The target is a YlxP-like protein from Chloroflexota. Its binding site consists mostly of β-strands, bordered by loop residues and one helical residue.

Target sequence: MLATLTIHLHLPVCSSLKEKRGRIKPLISRLHREFNISVAEMDLQDKWDEAIITCAMIGNDHAFLQSALQNVAKWVEANWSDGDVWDSKIETIA

The starting design is a 79-residue helical minibinder: STFAVRVLEAYLDQVANRFGALPASDEAKREFDRLYGYAAGYIQKMDEIGDPEDARYQRYFNRAVETLYRMNQVVDASQ

Folding the sequences together gives this model.
């Protein structure tokens, strides 16, 4: 089964796409290091003050995948200081 | 491209990057390359169909996910 965590990020006082990359790329790199997940920016690439990133996990235990992605979401809120988490959603894609 | 296609493409690229960094055997490399071809093909079929409600799309999605799961096992065995 495929489970995803989609996070809507706000980048306060961000005024260029170059500055946005400078904040988002390190977040993605930290997520790769801290978790065994796939991570990519999936939407709003043309907006300088917002981002949509999606983390993905594949496994055979639904409860494990849900819990692991909840931990990723909590980690981002606790450990990433270059912006704000506006929303997050965990779902299983059938 | 649907959300699922874009997620699976990113996943495929990232599992391949992880495998490429490992001291894998020639046998593991051949198996990984074979699985990569299958996963890429299934994802391409999903993208061509483009309708998540289509039964063929859903079948290719399930095959892509199963193939990626097996690729994770090849990665884990090569660590």
């Amino acid at each position: 089964m495929l489970a995803t965590l989609t996070i809507h990020l706000h980048l306060p006082v961000c005024s260029s796409l170059k500055e946005k990359r400078g904040r988002i790329k390190p977040l993605i790199s930290r997520l790769h290091r801290e978790f065994n997940i796939s991570v990519a920016e999936m939407d709003l690439q043309d907006k300088w003050d917002e981002a949509i990133i999606t983390c993905a996990m594949i496994g055979n235990d639904h409860a494990f995948l849900q819990s692991a992605l909840q931990n990723v979401a909590k980690w981002v809120e606790a450990n990433w200081s270059d912006g704000d988490v506006w929303d997050s959603k965990i779902e299983t894609i059938a | 491209s649907t959300f699922a296609v874009r997620v699976l493409e990113a996943y495929l690229d990232q599992v391949a990057n992880r495998f490429g960094a490992l001291p894998a055997s020639d046998e593991a490399k051949r198996e990984f390359d074979r699985l990569y071809g299958y996963a890429a093909g299934y994802i391409q079929k999903m993208d061509e169909i483009g309708d998540p409600e289509d039964a063929r799309y859903q079948r290719y999605f399930n095959r892509a996910v199963e193939t990626l799961y097996r690729m994770n096992q090849v990665v884990d065995a090569s660590q």

The binder's first and third helices cover a largely nonpolar patch around target Leu2, Ala56, Ile58 and Ile93. The first helix also reaches a polar edge at target His32, Asn36 and Ser38. All structures and binding changes described here are computational predictions, not observations. Each trial mutates the template, meaning the best design so far, and is compared with it.

## Trial 1: position 72

The first mutation puts tyrosine in place of Asn72, a third-helix residue that grazes target Ile58. Our model suggests that this greatly hinders recognition of the target. The variant cannot be placed reliably, so poor tolerance of a bulky side chain here is only an inference.

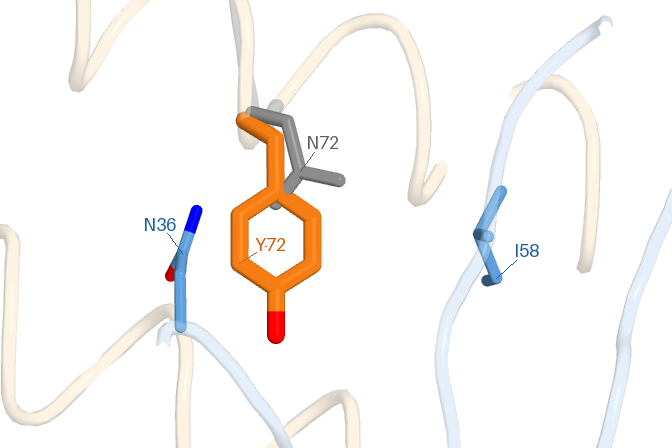
Tyrosine (orange) in place of Asn72 (gray), overlaid on the template's pose, with target Asn36 and Ile58 in blue. Each close-up shows one of several predicted models, with close polar atoms joined by dashes; the discussion ignores those that don't recur across predictions.

## Trial 2: position 14

Leucine is tried in place of Gln14, which lies in the first helix against target His32 and Ser38 and hydrogen-bonds to Ser38 and the Val39 backbone. Per the model, binding moves sharply downward from the template. No dependable complex emerges, but leucine's side chain can form neither hydrogen bond, which plausibly explains the loss.

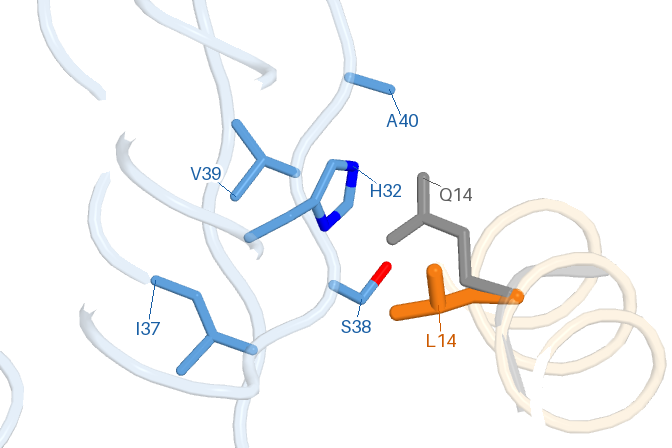
Leucine in place of Gln14, with target His32, Ser38 and Val39.

## Trial 3: position 11

This trial puts alanine in place of Tyr11, whose ring extends from the first helix onto target Ser38, Ala56, Met57 and Ile58. The predicted result is much poorer binding. The variant's placement is uncertain, though a methyl group would probably leave the center of the interface unfilled.

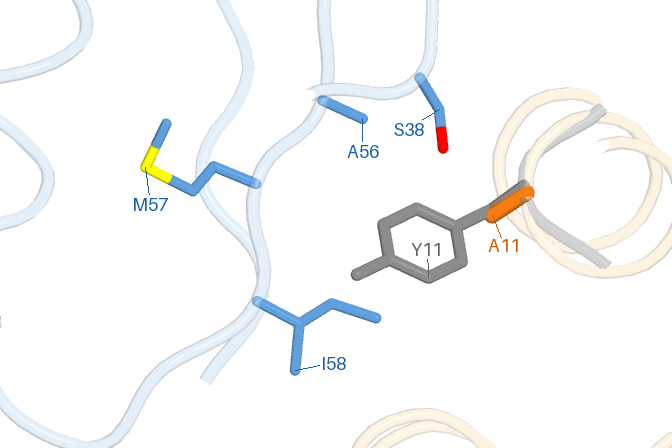
Alanine in place of Tyr11, with target Ser38, Ala56, Met57 and Ile58.

## Trial 4: positions 7, 11 and 69

The mutations are leucine in place of Val7, phenylalanine in place of Tyr11 and tryptophan in place of Tyr69. Near the central Tyr11, Val7 contacts target Leu2 and Thr4, while Tyr69 rests on target Ile58 and Gly59 and hydrogen-bonds to Asn60. Our model suggests that the set hinders recognition. It yields no trustworthy complex, and added bulk cannot be separated from lost hydroxyl groups as the cause.

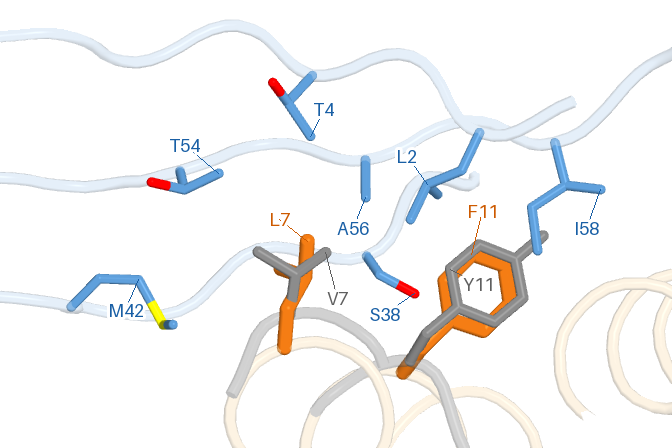
Phenylalanine in place of Tyr11 and leucine in place of Val7, with target Leu2, Thr4, Ser38 and Ile58.

## Trial 5: position 72

Isoleucine goes in place of Asn72, at the fringe of target Ile58. Modelled binding falls far below that of the template. The binding geometry is unresolved, but together with the tyrosine result, this suggests that the position prefers a small polar residue.

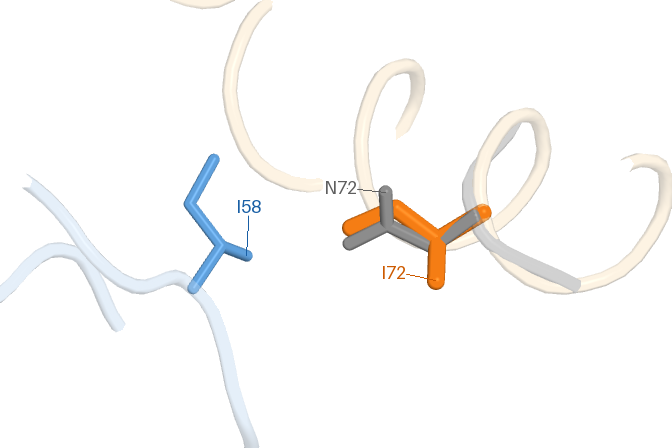
Isoleucine in place of Asn72, overlaid on the template's pose beside target Ile58.

## Trial 6: positions 38, 61 and 67

The binder receives glutamine in place of Tyr38, leucine in place of Phe61 and alanine in place of Thr67. Phe61, in the third helix, touches target Leu2, Ile93 and Ala94, whereas the other two make no lasting contact. The prediction is greatly improved binding, and all three mutations enter the template.

Leu61 touches only target Ala94, and binder Val65 gains contact with target Leu2. The smaller side chain may let the helix settle better, although no single mutation can be credited.

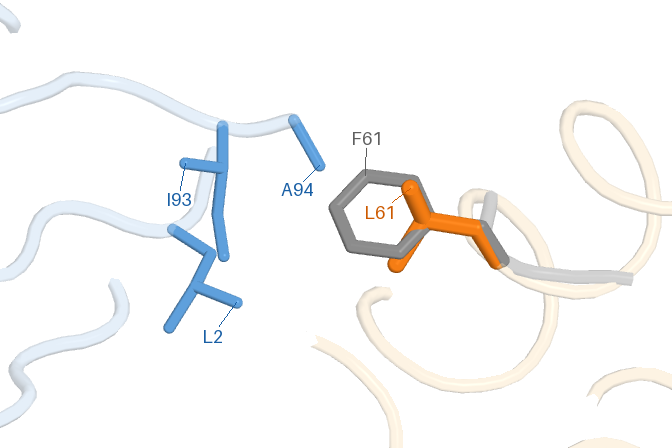
Leucine in place of Phe61, with target Leu2, Ile93 and Ala94.

## Trial 7: position 11

Tryptophan is tested in place of Tyr11, which contacts target Ser38, Ala56, Met57 and Ile58 and now also makes a backbone hydrogen bond to Ser38. Our model suggests that this strongly hinders recognition. No reliable arrangement is found, and the double ring may be too large for the space that tyrosine fills.

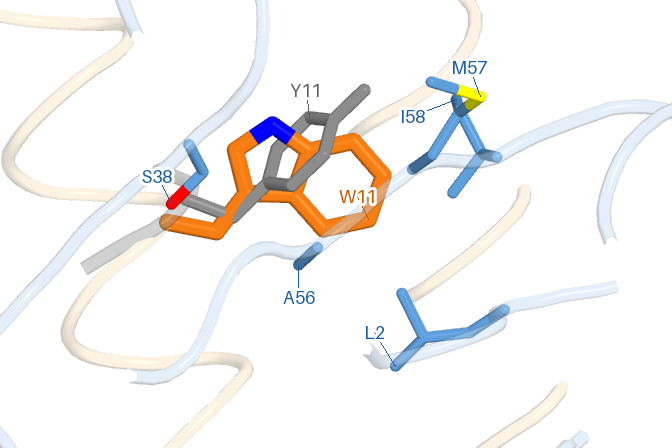
Tryptophan in place of Tyr11, with target Leu2, Ser38, Ala56, Met57 and Ile58.

## Trial 8: positions 23, 55 and 67

This variant has arginine in place of Pro23 in a loop, with glutamate in place of Ala55 and valine in place of Ala67 in the third helix. None of the original residues steadily touches the target. Per the model, binding moves neither up nor down appreciably, and the template is retained. The new residues also stay off the interface, and binder Tyr11 loses its backbone hydrogen bond to target Ser38 without evident net cost.

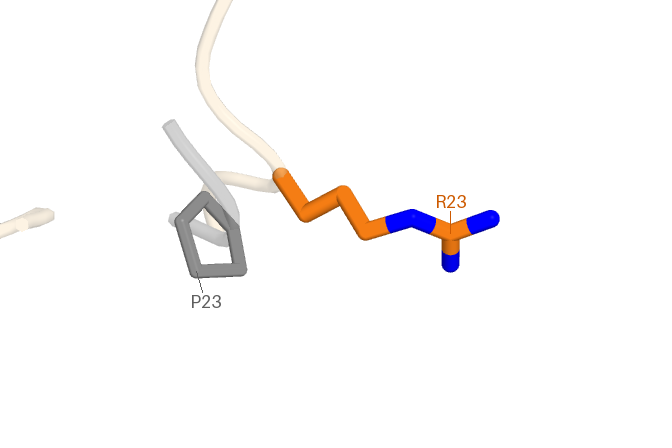
Arginine in place of Pro23, with no target residue near enough to draw.

## Trial 9: position 14

Tryptophan goes in place of Gln14, which contacts target His32 and hydrogen-bonds to Ser38 and the Val39 backbone. The computed outcome is improved binding, and the mutation joins the template.

Trp14 spreads over target His32, Asn36, Ile37 and Ser38 and hydrogen-bonds to the Ile37 backbone. Its indole offers a broad surface and an NH donor. Since leucine fares badly here, the benefit probably comes from covering more surface while keeping a bond to the target backbone.

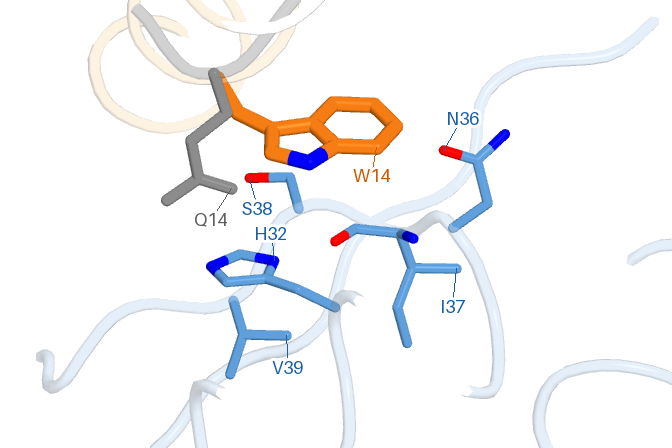
Tryptophan in place of Gln14, with target His32, Asn36, Ile37, Ser38 and Val39.

## Trial 10: position 63

Aspartate is introduced in place of Arg63, a third-helix residue without persistent target contact. Our model suggests that this enhances recognition, and the mutation is carried forward. Asp63 makes no persistent contact either, so the contacts do not explain the gain. A longer-range effect of reversing the charge is one possibility.

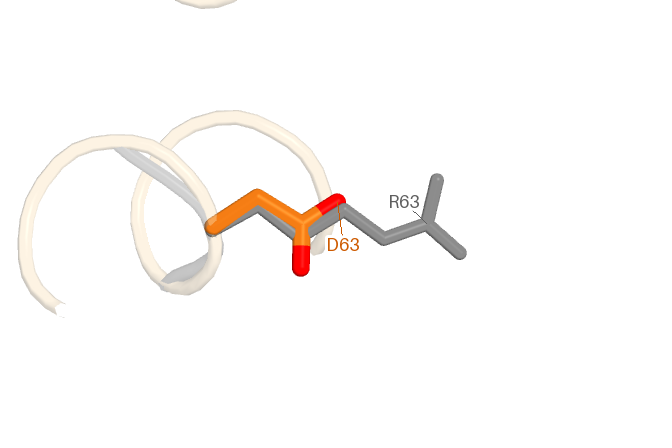
Aspartate in place of Arg63, with no target residue close enough to show.

## Trial 11: positions 65, 68 and 69

The third helix takes methionine in place of Val65, arginine in place of Leu68 and methionine in place of Tyr69. All three original residues touch target Ile58. Val65 also meets target Met1 and Leu2, and Tyr69 meets target Gly59 and Asn60. Predicted binding moves steeply downward. The complex is poorly defined, but a charge beside target Ile58 and loss of the hydrogen bond to Asn60 are both plausible costs.

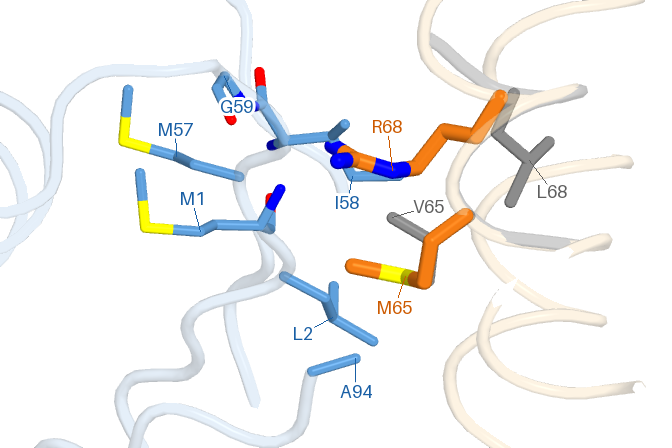
Methionine in place of Val65 and arginine in place of Leu68, overlaid on the template's pose near target Met1, Leu2 and Ile58.

## Trial 12: positions 23, 62 and 70

This trial combines glutamate in place of Pro23, aspartate in place of Asn62 and glutamine in place of Arg70. Only Asn62 reaches the target, brushing Ala94. Binding is predicted to be essentially unaffected, so the template stands. Asp62 keeps that light contact and the others remain off the interface. Added negative charge thus does not appear to help in general.

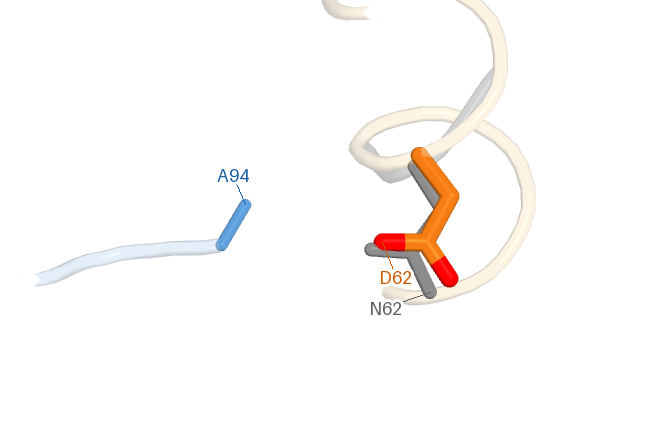
Aspartate in place of Asn62, beside target Ala94.

## Trial 13: positions 14, 61 and 65

The mutations are threonine in place of Trp14, phenylalanine in place of Leu61 and leucine in place of Val65. In the template, Trp14 covers the polar edge, Leu61 touches target Ile93 and Ala94, and Val65 touches target Met1, Leu2 and Ile58. Our model suggests that the combination hinders recognition.

Thr14 hydrogen-bonds to target Ser38 but no longer reaches His32, Asn36 or Ile37. Phe61 adds target Leu2, and Leu65 keeps valine's partners. Reduced coverage at position 14 is a likely contributor, though it is not isolated.

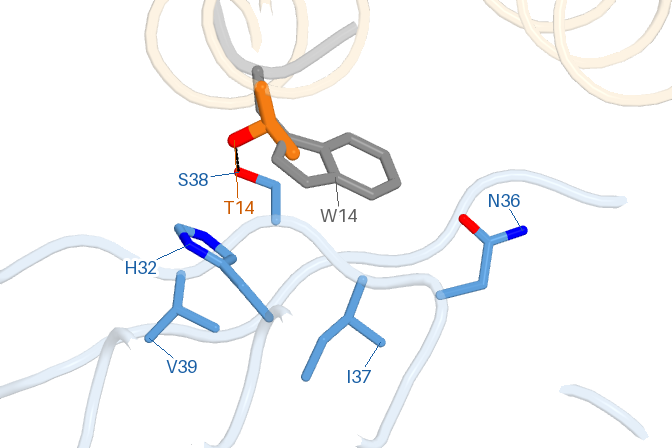
Threonine in place of Trp14, with target His32, Asn36, Ile37 and Ser38.

## Trial 14: positions 3, 6 and 18

The first helix takes serine in place of Phe3, methionine in place of Arg6 and threonine in place of Arg18. Phe3 lies against target Met42, Thr54 and Ile93, Arg6 hydrogen-bonds to the target's Met42 backbone, and Arg18 bonds to target Asn36. Per the model, binding moves downward.

Ser3 and Thr18 lose steady contact, while Met6 touches target Met42 without the hydrogen bond. The helix probably loses anchoring at both ends.

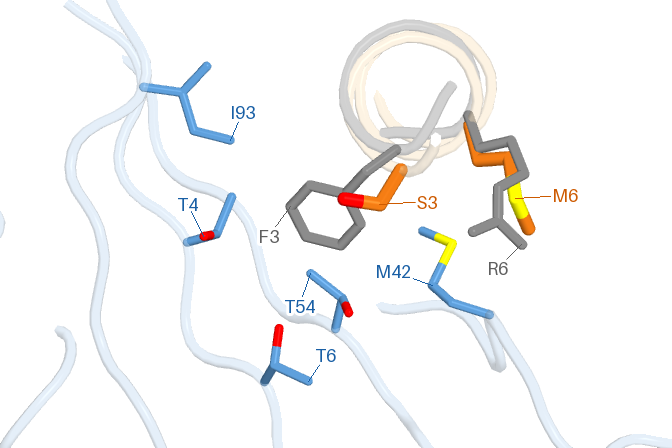
Serine in place of Phe3 and methionine in place of Arg6, with target Met42, Thr54 and Ile93.

## Trial 15: position 72

Tyrosine in place of Asn72 is now tested on the current template, where the asparagine still skims target Ile58. The expected result is poorer binding.

Tyr72 sits against target Ile58, but contacts shift along the first helix. Binder Val7 trades target Leu2 for Ile93, binder Leu8 loses Leu2, and binder Tyr11 trades target Met57 for Leu2. The added local contact may therefore disturb the fit elsewhere.

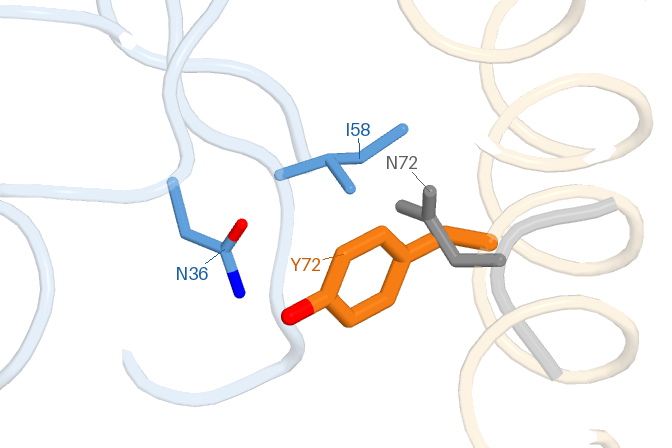
Tyrosine in place of Asn72, with target Asn36 and Ile58.

## Trial 16: positions 6, 62 and 65

This variant carries threonine in place of Arg6, threonine in place of Asn62 and phenylalanine in place of Val65. Arg6 bonds to target Met42, Asn62 grazes target Ala94, and Val65 contacts target Met1, Leu2 and Ile58. Our model suggests that these mutations hinder recognition.

Thr6 touches Met42 without the backbone bond, Thr62 loses contact, and Phe65 keeps valine's partners. Binder Val7 moves from target Leu2 and Thr4 to Thr54, binder Ala10 gains target Ala40, and binder Tyr69 loses its bond to target Asn60. The larger ring may displace the helices, but the individual effects are unresolved.

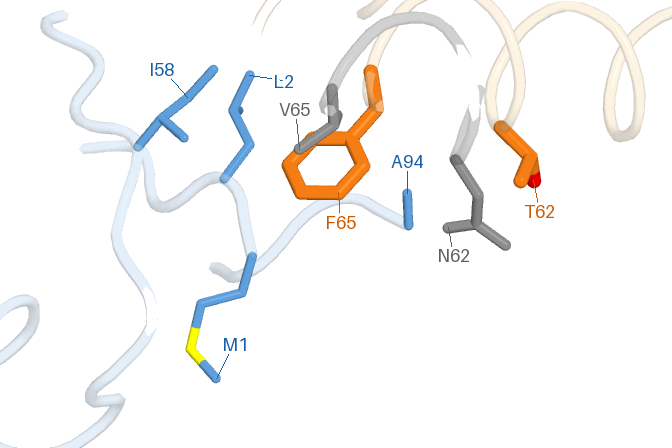
Phenylalanine in place of Val65 and threonine in place of Asn62, with target Met1, Leu2, Ile58 and Ala94.

## Trial 17: position 11

Glutamine goes in place of Tyr11, which covers target Ser38, Ala56, Met57 and Ile58. Computed binding moves downward relative to the template. Gln11 hydrogen-bonds to target Ser38 and the Ala56 backbone but loses Met57. Binder Trp14 gains a bond to target Asn36, while binder Val65 loses target Ile58. The new hydrogen bonds apparently do not make up for the ring's packing.

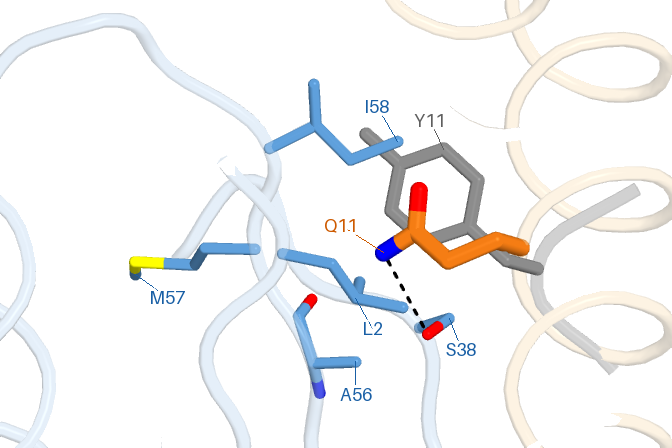
Glutamine in place of Tyr11, with target Ser38, Ala56, Met57 and Ile58.

## Trial 18: positions 3, 18 and 68

The mutations are isoleucine in place of Phe3, methionine in place of Arg18 and glutamate in place of Leu68. Phe3 contacts target Met42, Thr54 and Ile93, Arg18 bonds to target Asn36, and Leu68 rests on target Ile58. The prediction is much poorer binding.

Ile3 has no stable contact, and Met18 and Glu68 only brush target Asn36 and Ile58, respectively. Weakened anchors and a charge beside a nonpolar surface could each contribute.

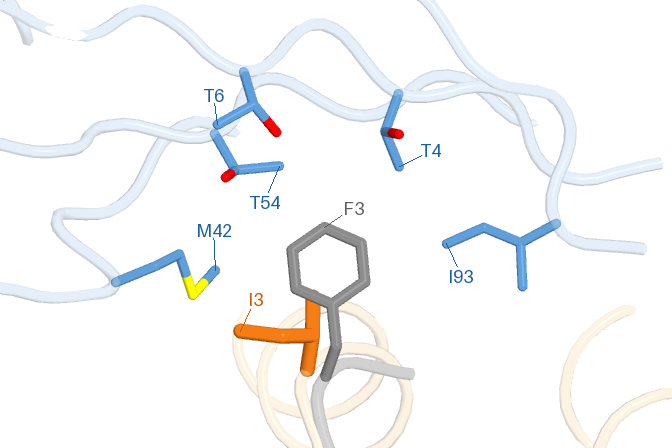
Isoleucine in place of Phe3, with target Met42, Thr54 and Ile93.

## The resulting design and the target's preferences

The best design is the template established in trial 10, which is predicted to bind far better than the start. It has tryptophan in place of Gln14, glutamine in place of Tyr38, leucine in place of Phe61, aspartate in place of Arg63 and alanine in place of Thr67.

Final sequence: STFAVRVLEAYLDWVANRFGALPASDEAKREFDRLYGQAAGYIQKMDEIGDPEDARYQRYLNDAVEALYRMNQVVDASQ

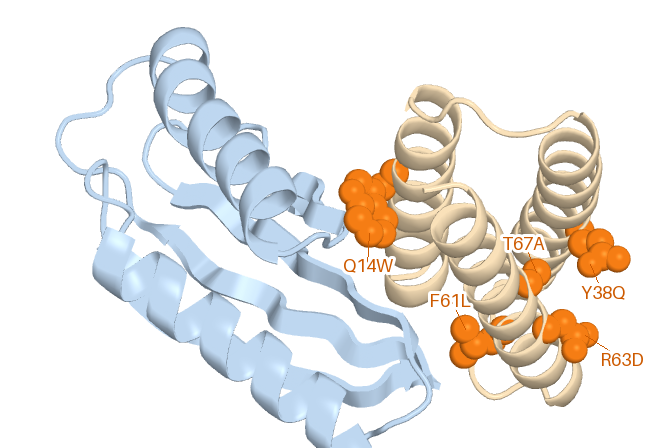
The final complex, with the target in pale blue, the binder in pale orange and side chains that differ from the start as orange spheres.

On the binder's first helix, the predictions favor tyrosine at position 11 over alanine, glutamine or tryptophan. At position 14 they favor tryptophan, a broad side chain that can also hydrogen-bond to the target backbone. Combined mutations give less direct support for an aromatic Phe3 and for long hydrogen-bond donors at Arg6 and Arg18. Binder Val7 and Leu8 supply nonpolar contact with target Leu2.

On the third helix, the favored arrangement has aliphatic Leu61, Val65 and Leu68 on the nonpolar patch, with Tyr69 bonding to target Asn60, although this evidence also comes from combinations. Off the interface, aspartate is favored over arginine at position 63. The predictions argue against bulky or hydrophobic replacements for Asn72, and against combinations that enlarge Val65, put a charge at position 68 or remove the anchors at the ends of the first helix.